# Designing a nanobody against a VOC family protein

The target is a VOC family protein from Actinomycetota, and the sequence used may be a single domain of it. All structures and binding effects described here come from computation, not experiment.

Target sequence: MELRIVRHTTRFDAACRFYGDVLGWPVTREWPAGDGQGRGRIFGYGDTARVELIEHTRQAEVSGLFLSVEHPDVATLHDTFAAAGVPILRGLADQPWGHRNLAVHDPTGLEVVFFQPL

Starting nanobody (VHH, 120 residues): QVQLVETGGGLVQAGGSLRLSCAASGNISGITSMGWFRQAPGKQRELVAAIVDDDTTHYADSVKGRFTISRDNTKGSVYLQMNSLKPEDTAVYYCAALVSDPGFLGKIYWGRGTQVTVSS

Predicted structure:
Amino acid sequence: MELRIVRHTTRFDAACRFYGDVLGWPVTREWPAGDGQGRGRIFGYGDTARVELIEHTRQAEVSGLFLSVEHPDVATLHDTFAAAGVPILRGLADQPWGHRNLAVHDPTGLEVVFFQPL
Amino acid sequence: QVQLVETGGGLVQAGGSLRLSCAASGNISGITSMGWFRQAPGKQRELVAAIVDDDTTHYADSVKGRFTISRDNTKGSVYLQMNSLKPEDTAVYYCAALVSDPGFLGKIYWGRGTQVTVSS
């Protein structure tokens, strides 16, 4: 059983590099453009969570929504984002609720918070 | 696996220059970014400069205008030209490579580091 977050984007290649190359999430499904639809790619996080990217000619802004993603080593992820040239929205912080976190925007403008329970 | 070897560190007087080199070996076809980090005693490791596959470069604010990252036409070799060196540039400099293919996505590899010491 899967939960998919589906994002239509004008930045398909950049978004795929972020989830695939930078984050290292495996591709679970992909398809070419055809039949009046843009190309698509699905990235897996764990057994059930998925981010699905679909190429479109328009991209809506997102507000009031972000992804919150557990990562076992947020400090190493910070260095990975720096090496990949991904701007850090909020740097590493140890929060009062016991998480170390950071935040970036993905290439589609979606905020992604990475957290590590301490 | 990717192995990284740094060369070109040493002692230099303030205002001087050094050129660091890094060579990657092993399965280098999946490298998507290379760069330099540094760590001074008692400080956290920080990005100095990075160059990604499309030749886009990124620099720490503290080195902009003084340091230049470059690479050869082939993947696996990266250079850091450091000009107008200051005592605060004293650190161990680490080469880093971000690898996405084959078989590993989003993995960072580190060199052993090379010491740079800038005397006043």

Residues are numbered sequentially along each chain, not by an antibody scheme.

The nanobody starts with its framework and CDR loops against a mostly helical patch. Framework residues Phe37, Leu47 and Trp110 cover target Asp79, Ala82 and Ala83. In CDR1, Ser33 hydrogen-bonds to the backbone of target Ala83, while CDR2 residues Ala50, Val52 and His58 lie along target Ala83, Ala84 and Gly85. In CDR3, Leu98 rests on target Thr80 and Ala84, Ile108 meets target Asp79, and Ser100 hydrogen-bonds to target Asp21.

Each variant is built from and compared with the template, the best design up to that point.

## S33T and L105Y

Of the template and the S33T/L105Y variant, the better predicted binder is the template. The variant cannot be placed reliably on the target. Threonine adds a branch to Ser33, which bonds to the target backbone, and tyrosine enlarges CDR3 residue Leu105, which grazes target Leu23 and Gly24. Either could crowd the interface.

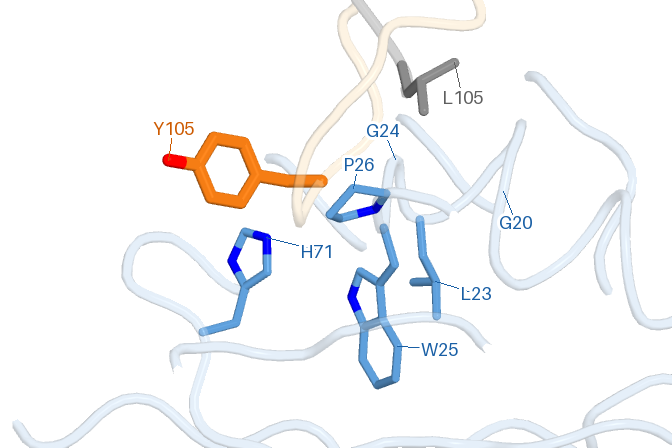
L105Y, laid onto the template's pose near target Leu23, Gly24 and His71, with the old side chain gray, the new one orange and target residues blue. In every panel, a dashed line is a polar contact in that particular model; some don't hold up in repeat predictions, and the text doesn't count them.

## S100A and F104K

The predicted effect of S100A with F104K on binding is positive. Ala100 trades serine's hydrogen bond for simple contact with target Asp21. Lys104 brushes target Leu23 and Gly24, whereas phenylalanine had no consistent partner. Some contacts along the target's Asp79–Ala84 helix go, but binder Asp54 pairs with target Arg17, His58 bonds to the target's Gly85 backbone, and Leu105 settles against target Leu23. Neither swap can be credited alone, and both enter the template.

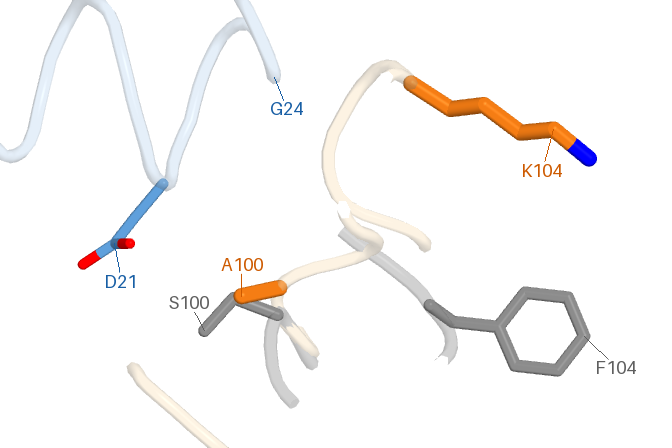
S100A and F104K, with the old binder laid onto the new pose, beside target Asp21 and Gly24.

## L98I and G106M

Modeled here are L98I and G106M, which appear to impair binding. In CDR3, Ile98 shifts from target Ala84 to Thr80 and Ala83. Met106 leans on target Val22 and Thr80, but lacks glycine's backbone hydrogen bond to Val22. The polar links to target Arg17 and Gly85 also disappear, suggesting that the added packing does not repay the lost bonds.

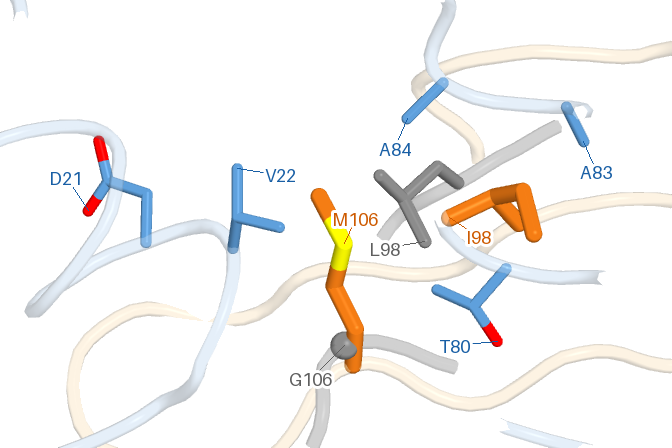
L98I and G106M among target Val22, Thr80, Ala83 and Ala84.

## D101Y

Between the template and the D101Y variant, the template is predicted to bind far better. No dependable pose emerges for the variant. CDR3 residue Asp101 only skims target Gly24, so its contacts do not explain the drop. It may instead help shape the loop.

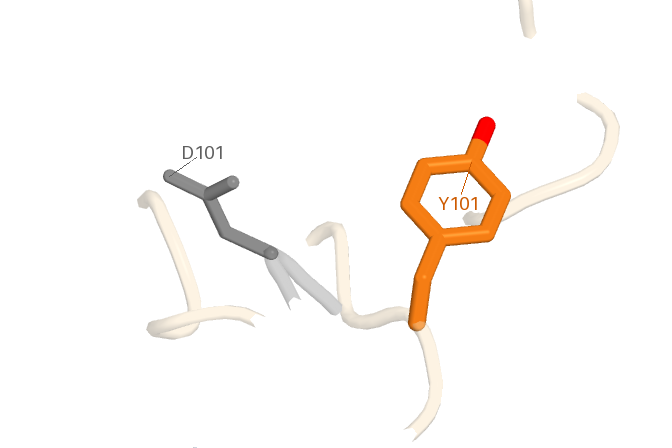
D101Y laid onto the template's pose, with no target residue near enough to draw.

## G103S

The computed effect of G103S is strongly negative, and the variant's position on the target is uncertain. In the template, Gly103 forms a backbone-to-backbone hydrogen bond with target Gly24. Glycine can adopt backbone angles that other residues resist, and this part of CDR3 may need that freedom.

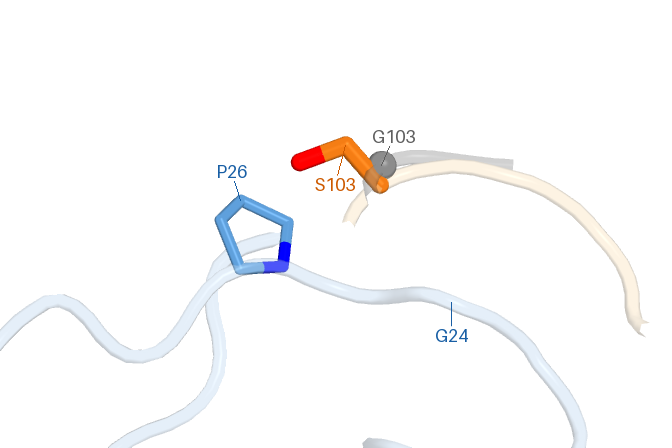
G103S near target Gly24 and Pro26.

## A100R

The next swap modeled is A100R, and it appears to enhance binding. Arginine keeps alanine's contact with target Asp21 and adds a salt bridge to it, while binder Leu98 picks up target Ala83. Pairing a positive side chain with this acidic residue is the likely benefit. Arg100 joins the template.

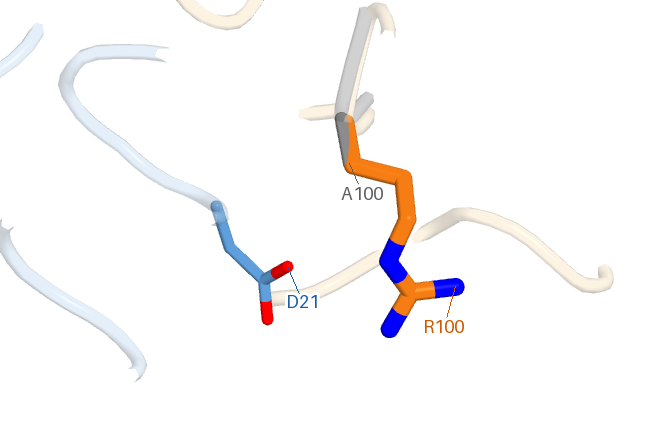
A100R beside target Asp21.

## T32K, H58N and G103Q

Set against the T32K/H58N/G103Q variant, the template is by far the better predicted binder. The variant finds no reliable placement. The swaps replace Thr32, which touches target Asp21, His58, which bonds to target Gly85, and Gly103, near target Gly24. Losing the glycine is a plausible cause, given G103S, but the swaps are not tested separately.

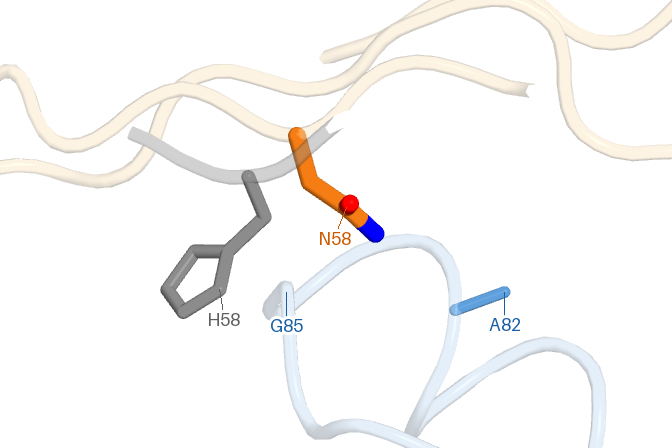
H58N near target Ala82 and Gly85.

## L98M

The effect of L98M on predicted binding is sharply negative, leaving no trustworthy pose. Leu98 lies against target Ala83 and Ala84. Methionine is similarly hydrophobic but longer and more flexible, so this spot seems to depend on shape as well as nonpolar character.

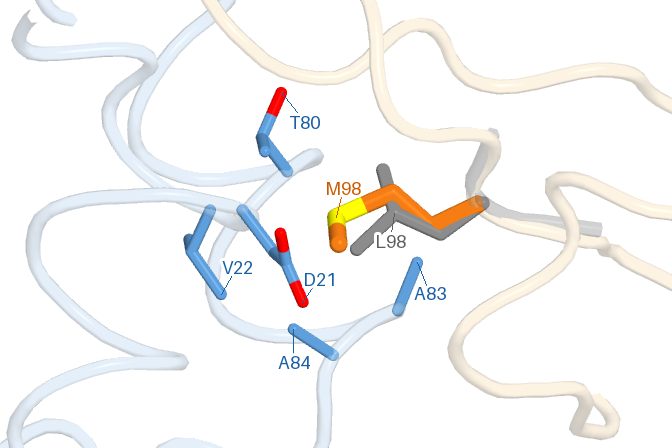
L98M amid target Val22, Thr80, Ala83 and Ala84.

## V52S, R100A and D101R

Modeled together, V52S, R100A and D101R appear to impair binding severely. Ser52 loses valine's faint contact with target Arg17 and Ala84. Ala100 gives up the salt bridge to target Asp21, and Arg101 does not take it over, merely grazing target Gly24. A bridge from framework Arg45 to target Asp79 also goes. Undoing A100R probably accounts for part of the loss.

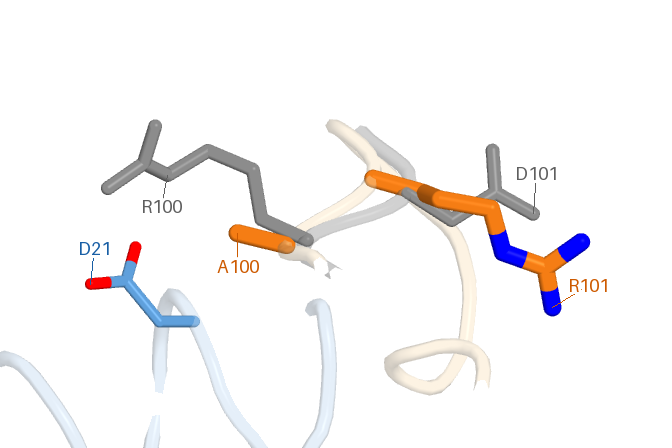
R100A and D101R near target Asp21.

## D54Y and L105V

Of the template and the D54Y/L105V variant, the template is expected to bind better. Tyr54 loses aspartate's salt bridge to target Arg17, although neighboring binder Asp53 steps in. Val105 keeps most of leucine's contacts and adds a backbone bond to target Leu23. The cost may lie elsewhere, since Thr32 and Arg100 no longer press against target Asp21 and His58 loses its bond to target Gly85.

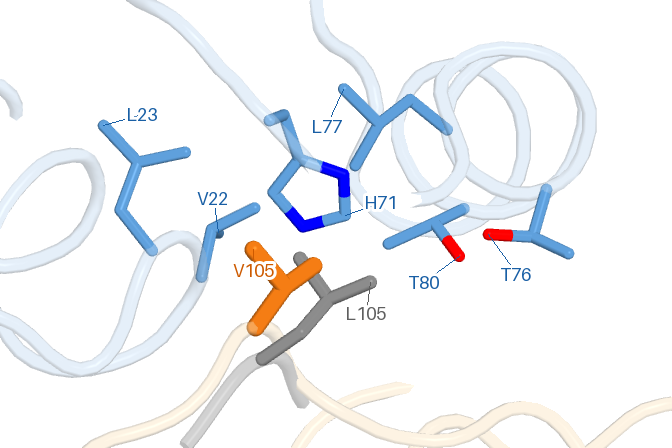
L105V among target Leu23, His71, Leu77 and Thr80.

## T32L

The computed effect of T32L is positive. Like threonine, Leu32 in CDR1 touches target Asp21, and its backbone now hydrogen-bonds to target Arg17. The salt bridge to that arginine passes from binder Asp54 to Asp53. Because the new hydrogen bond uses the main chain, leucine may help by seating the loop better. The template takes up this swap.

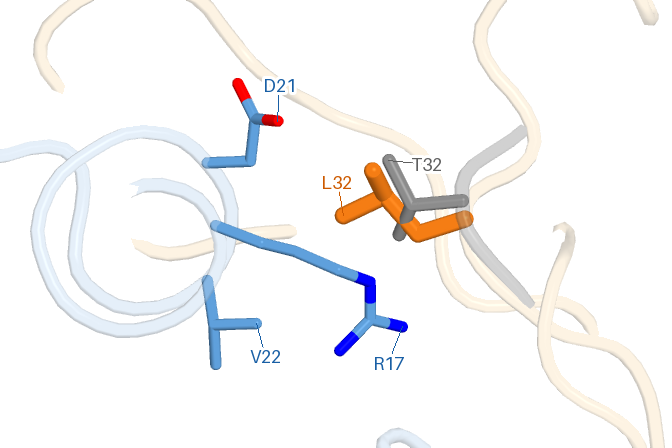
T32L beside target Arg17, Asp21 and Val22.

## L105E

The model of L105E suggests that it leaves binding about the same. Glu105 stays against target Leu23 and gives up Leu77 and Thr80, but hydrogen-bonds to target His71. A polar bond seems to offset the lost nonpolar contact, so this position need not be hydrophobic. The template keeps leucine.

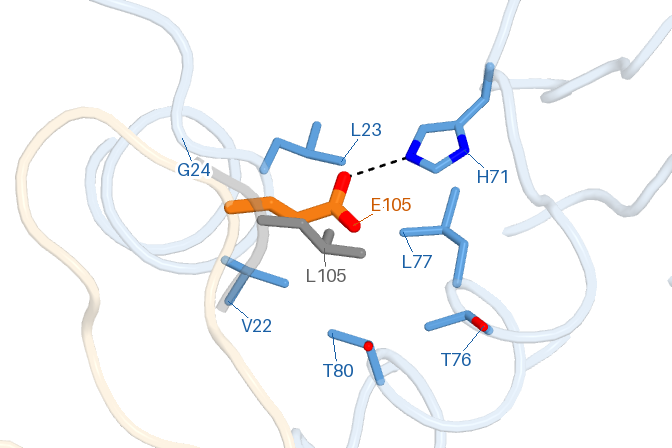
L105E near target Leu23, His71, Leu77 and Thr80.

## H58N, G106A and I108L

Of the template and the H58N/G106A/I108L variant, the better predicted binder is the variant. Asn58 still touches target Gly85, but bonds to the target backbone at Ala82 instead. Ala106 preserves the backbone bond to target Val22 and adds contact through its methyl group, apparently fitting where methionine disrupted that bond. Leu108 keeps target Asp79 and releases Thr80. Binder Asp54 also regains target Arg17, although Leu32 loses its bond there. The swaps share the credit and pass into the template together.

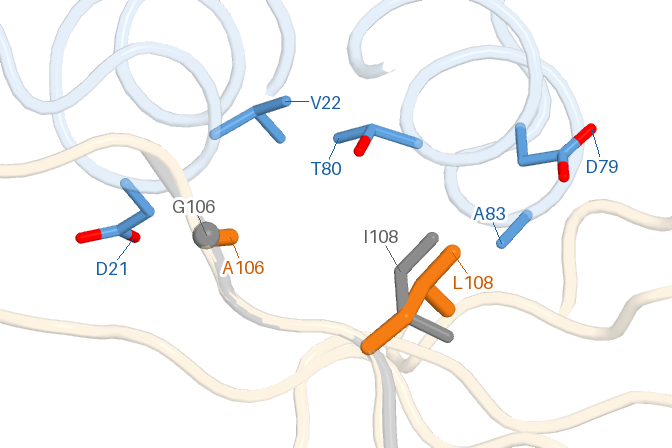
G106A and I108L near target Val22, Asp79 and Thr80.

## L98G, R100K and L105Q

The predicted effect of L98G, R100K and L105Q is strongly negative. Gly98 has no side chain to cover target Thr80, Ala83 and Ala84. Lys100 preserves the salt bridge to target Asp21, and Gln105 exchanges leucine's packing for a hydrogen bond to target His71. Binder Asn58 also loses its contacts. Since glutamate at 105 was tolerated, the gap at 98 is the likeliest cause.

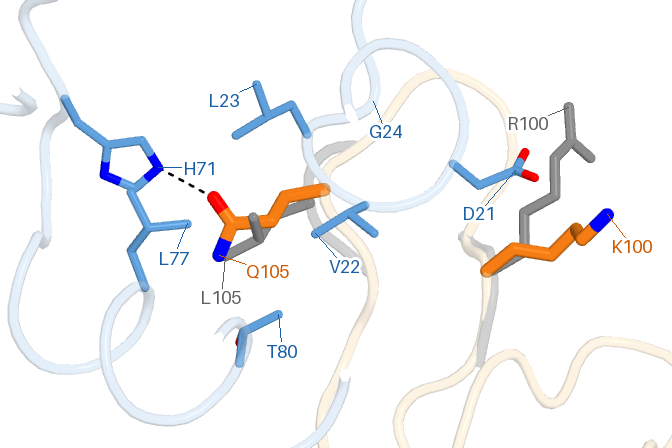
R100K and L105Q near target Asp21, Leu23 and His71.

## S33I

When S33I is modeled, it appears to impair binding greatly. Isoleucine touches target Ala84 but has no hydroxyl to bond to the Ala83 backbone. Binder Phe37, Leu47 and Ala50 each lose a contact with the same helix, as though the larger side chain props the surfaces apart.

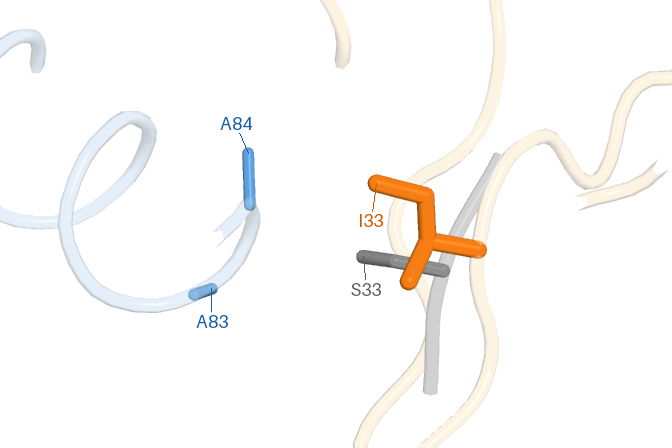
S33I against target Ala83 and Ala84.

## N58D

Between the template and the N58D variant, neither is clearly the better predicted binder. Aspartate lacks asparagine's amide hydrogen donor, loses the bond to the target's Ala82 backbone and only skims target Gly85. Binder Asp54 loses its salt bridge, while Leu32 regains its bond to target Arg17. Asparagine stays, though its hydrogen bond seems dispensable.

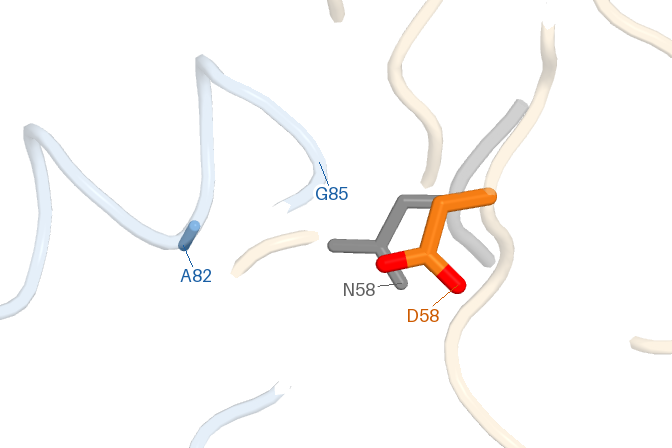
N58D near target Ala82 and Gly85.

## L98I and L108V

The effect of L98I with L108V is computed to be strongly negative. Ile98 keeps target Ala83 and Ala84 but loses Thr80, and the shorter Val108 moves from target Asp79 to Thr80 and Ala83. Binder Phe37 also loses Asp79. Both new side chains branch close to the backbone and may fit this helix less well than the leucines.

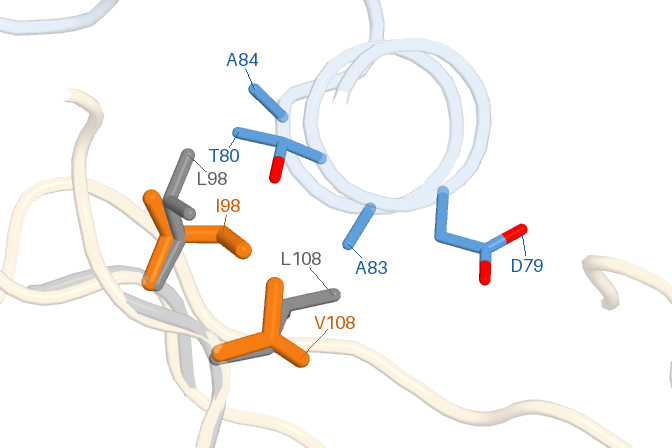
L98I and L108V along target Asp79, Thr80, Ala83 and Ala84.

## L98F and L105F

Here L98F and L105F are modeled, and they appear to weaken binding greatly. Phe98 gains target Val22 and loses Ala83. Phe105 reaches target His71, Phe81 and Phe114, and forms a backbone bond to target Leu23. Meanwhile, binder Asp54 loses its salt bridge and Asn58 its contacts. The rings may win local contact at the expense of CDR2's fit.

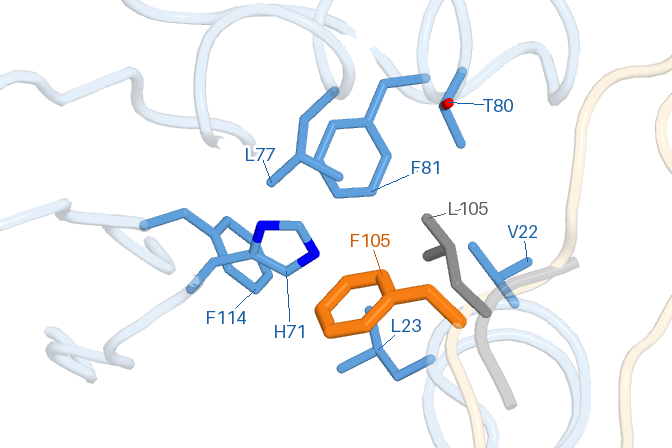
L105F among target Leu23, His71, Leu77, Phe81 and Phe114.

## S33R

Of the template and the S33R variant, the template is predicted to bind much better. Arg33 bonds to the target backbone at Ala84 instead of Ala83 and brings its positive charge close to target Arg17. Binder Phe37, Leu47 and Ala50 lose the same contacts as with S33I. Bulk is probably the shared problem, with repulsion possibly adding to it here.

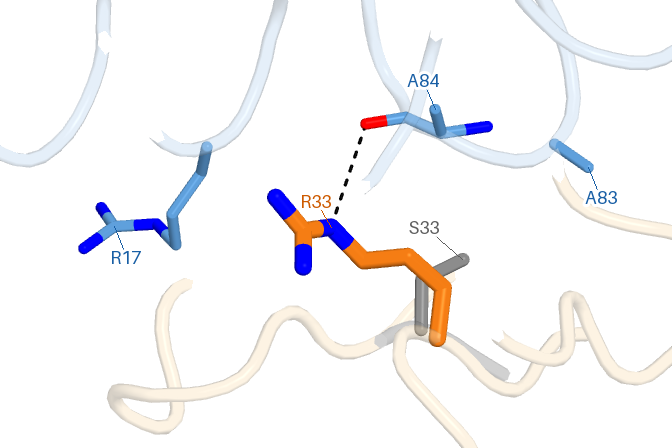
S33R near target Arg17, Ala83 and Ala84.

## The resulting design

The best design carries T32L, H58N, S100R, F104K, G106A and I108L. It is predicted to bind far better than the starting nanobody, and its interface is modeled with confidence.

Final sequence: QVQLVETGGGLVQAGGSLRLSCAASGNISGILSMGWFRQAPGKQRELVAAIVDDDTTNYADSVKGRFTISRDNTKGSVYLQMNSLKPEDTAVYYCAALVRDPGKLAKLYWGRGTQVTVSS

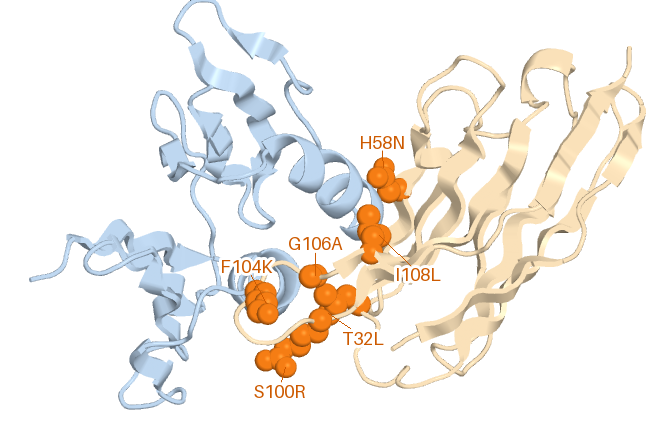
The whole final complex, with the target pale blue, the binder pale orange and side chains that differ from the start as orange spheres.

## What this target wants from a binder

Along the target's Asp79–Ala84 helix, the predictions favor a close fit: a small hydrogen-bonding serine at binder position 33 and leucine at 98. Every variant altering either fares worse, though only S33I, S33R and L98M isolate the effect. Binder Phe37, Leu47, Ala50 and Leu108 complete this nonpolar face.

They also favor complementary charges, with binder Arg100 at target Asp21, Asp53 and Asp54 at target Arg17, and Arg45 at target Asp79. Leucine is preferred to threonine at binder position 32, beside target Asp21.

Near target Val22 to Gly24, the favored CDR3 has glycine at 103 and a small residue at 106 that preserves the backbone bond. Binder positions 58 and 105 are more forgiving, accepting aspartate and glutamate respectively.

The predictions argue against bulk at 33, reshaping Leu98, replacing Gly103, tyrosine at 101, and large side chains that add local contacts while displacing the rest of the interface.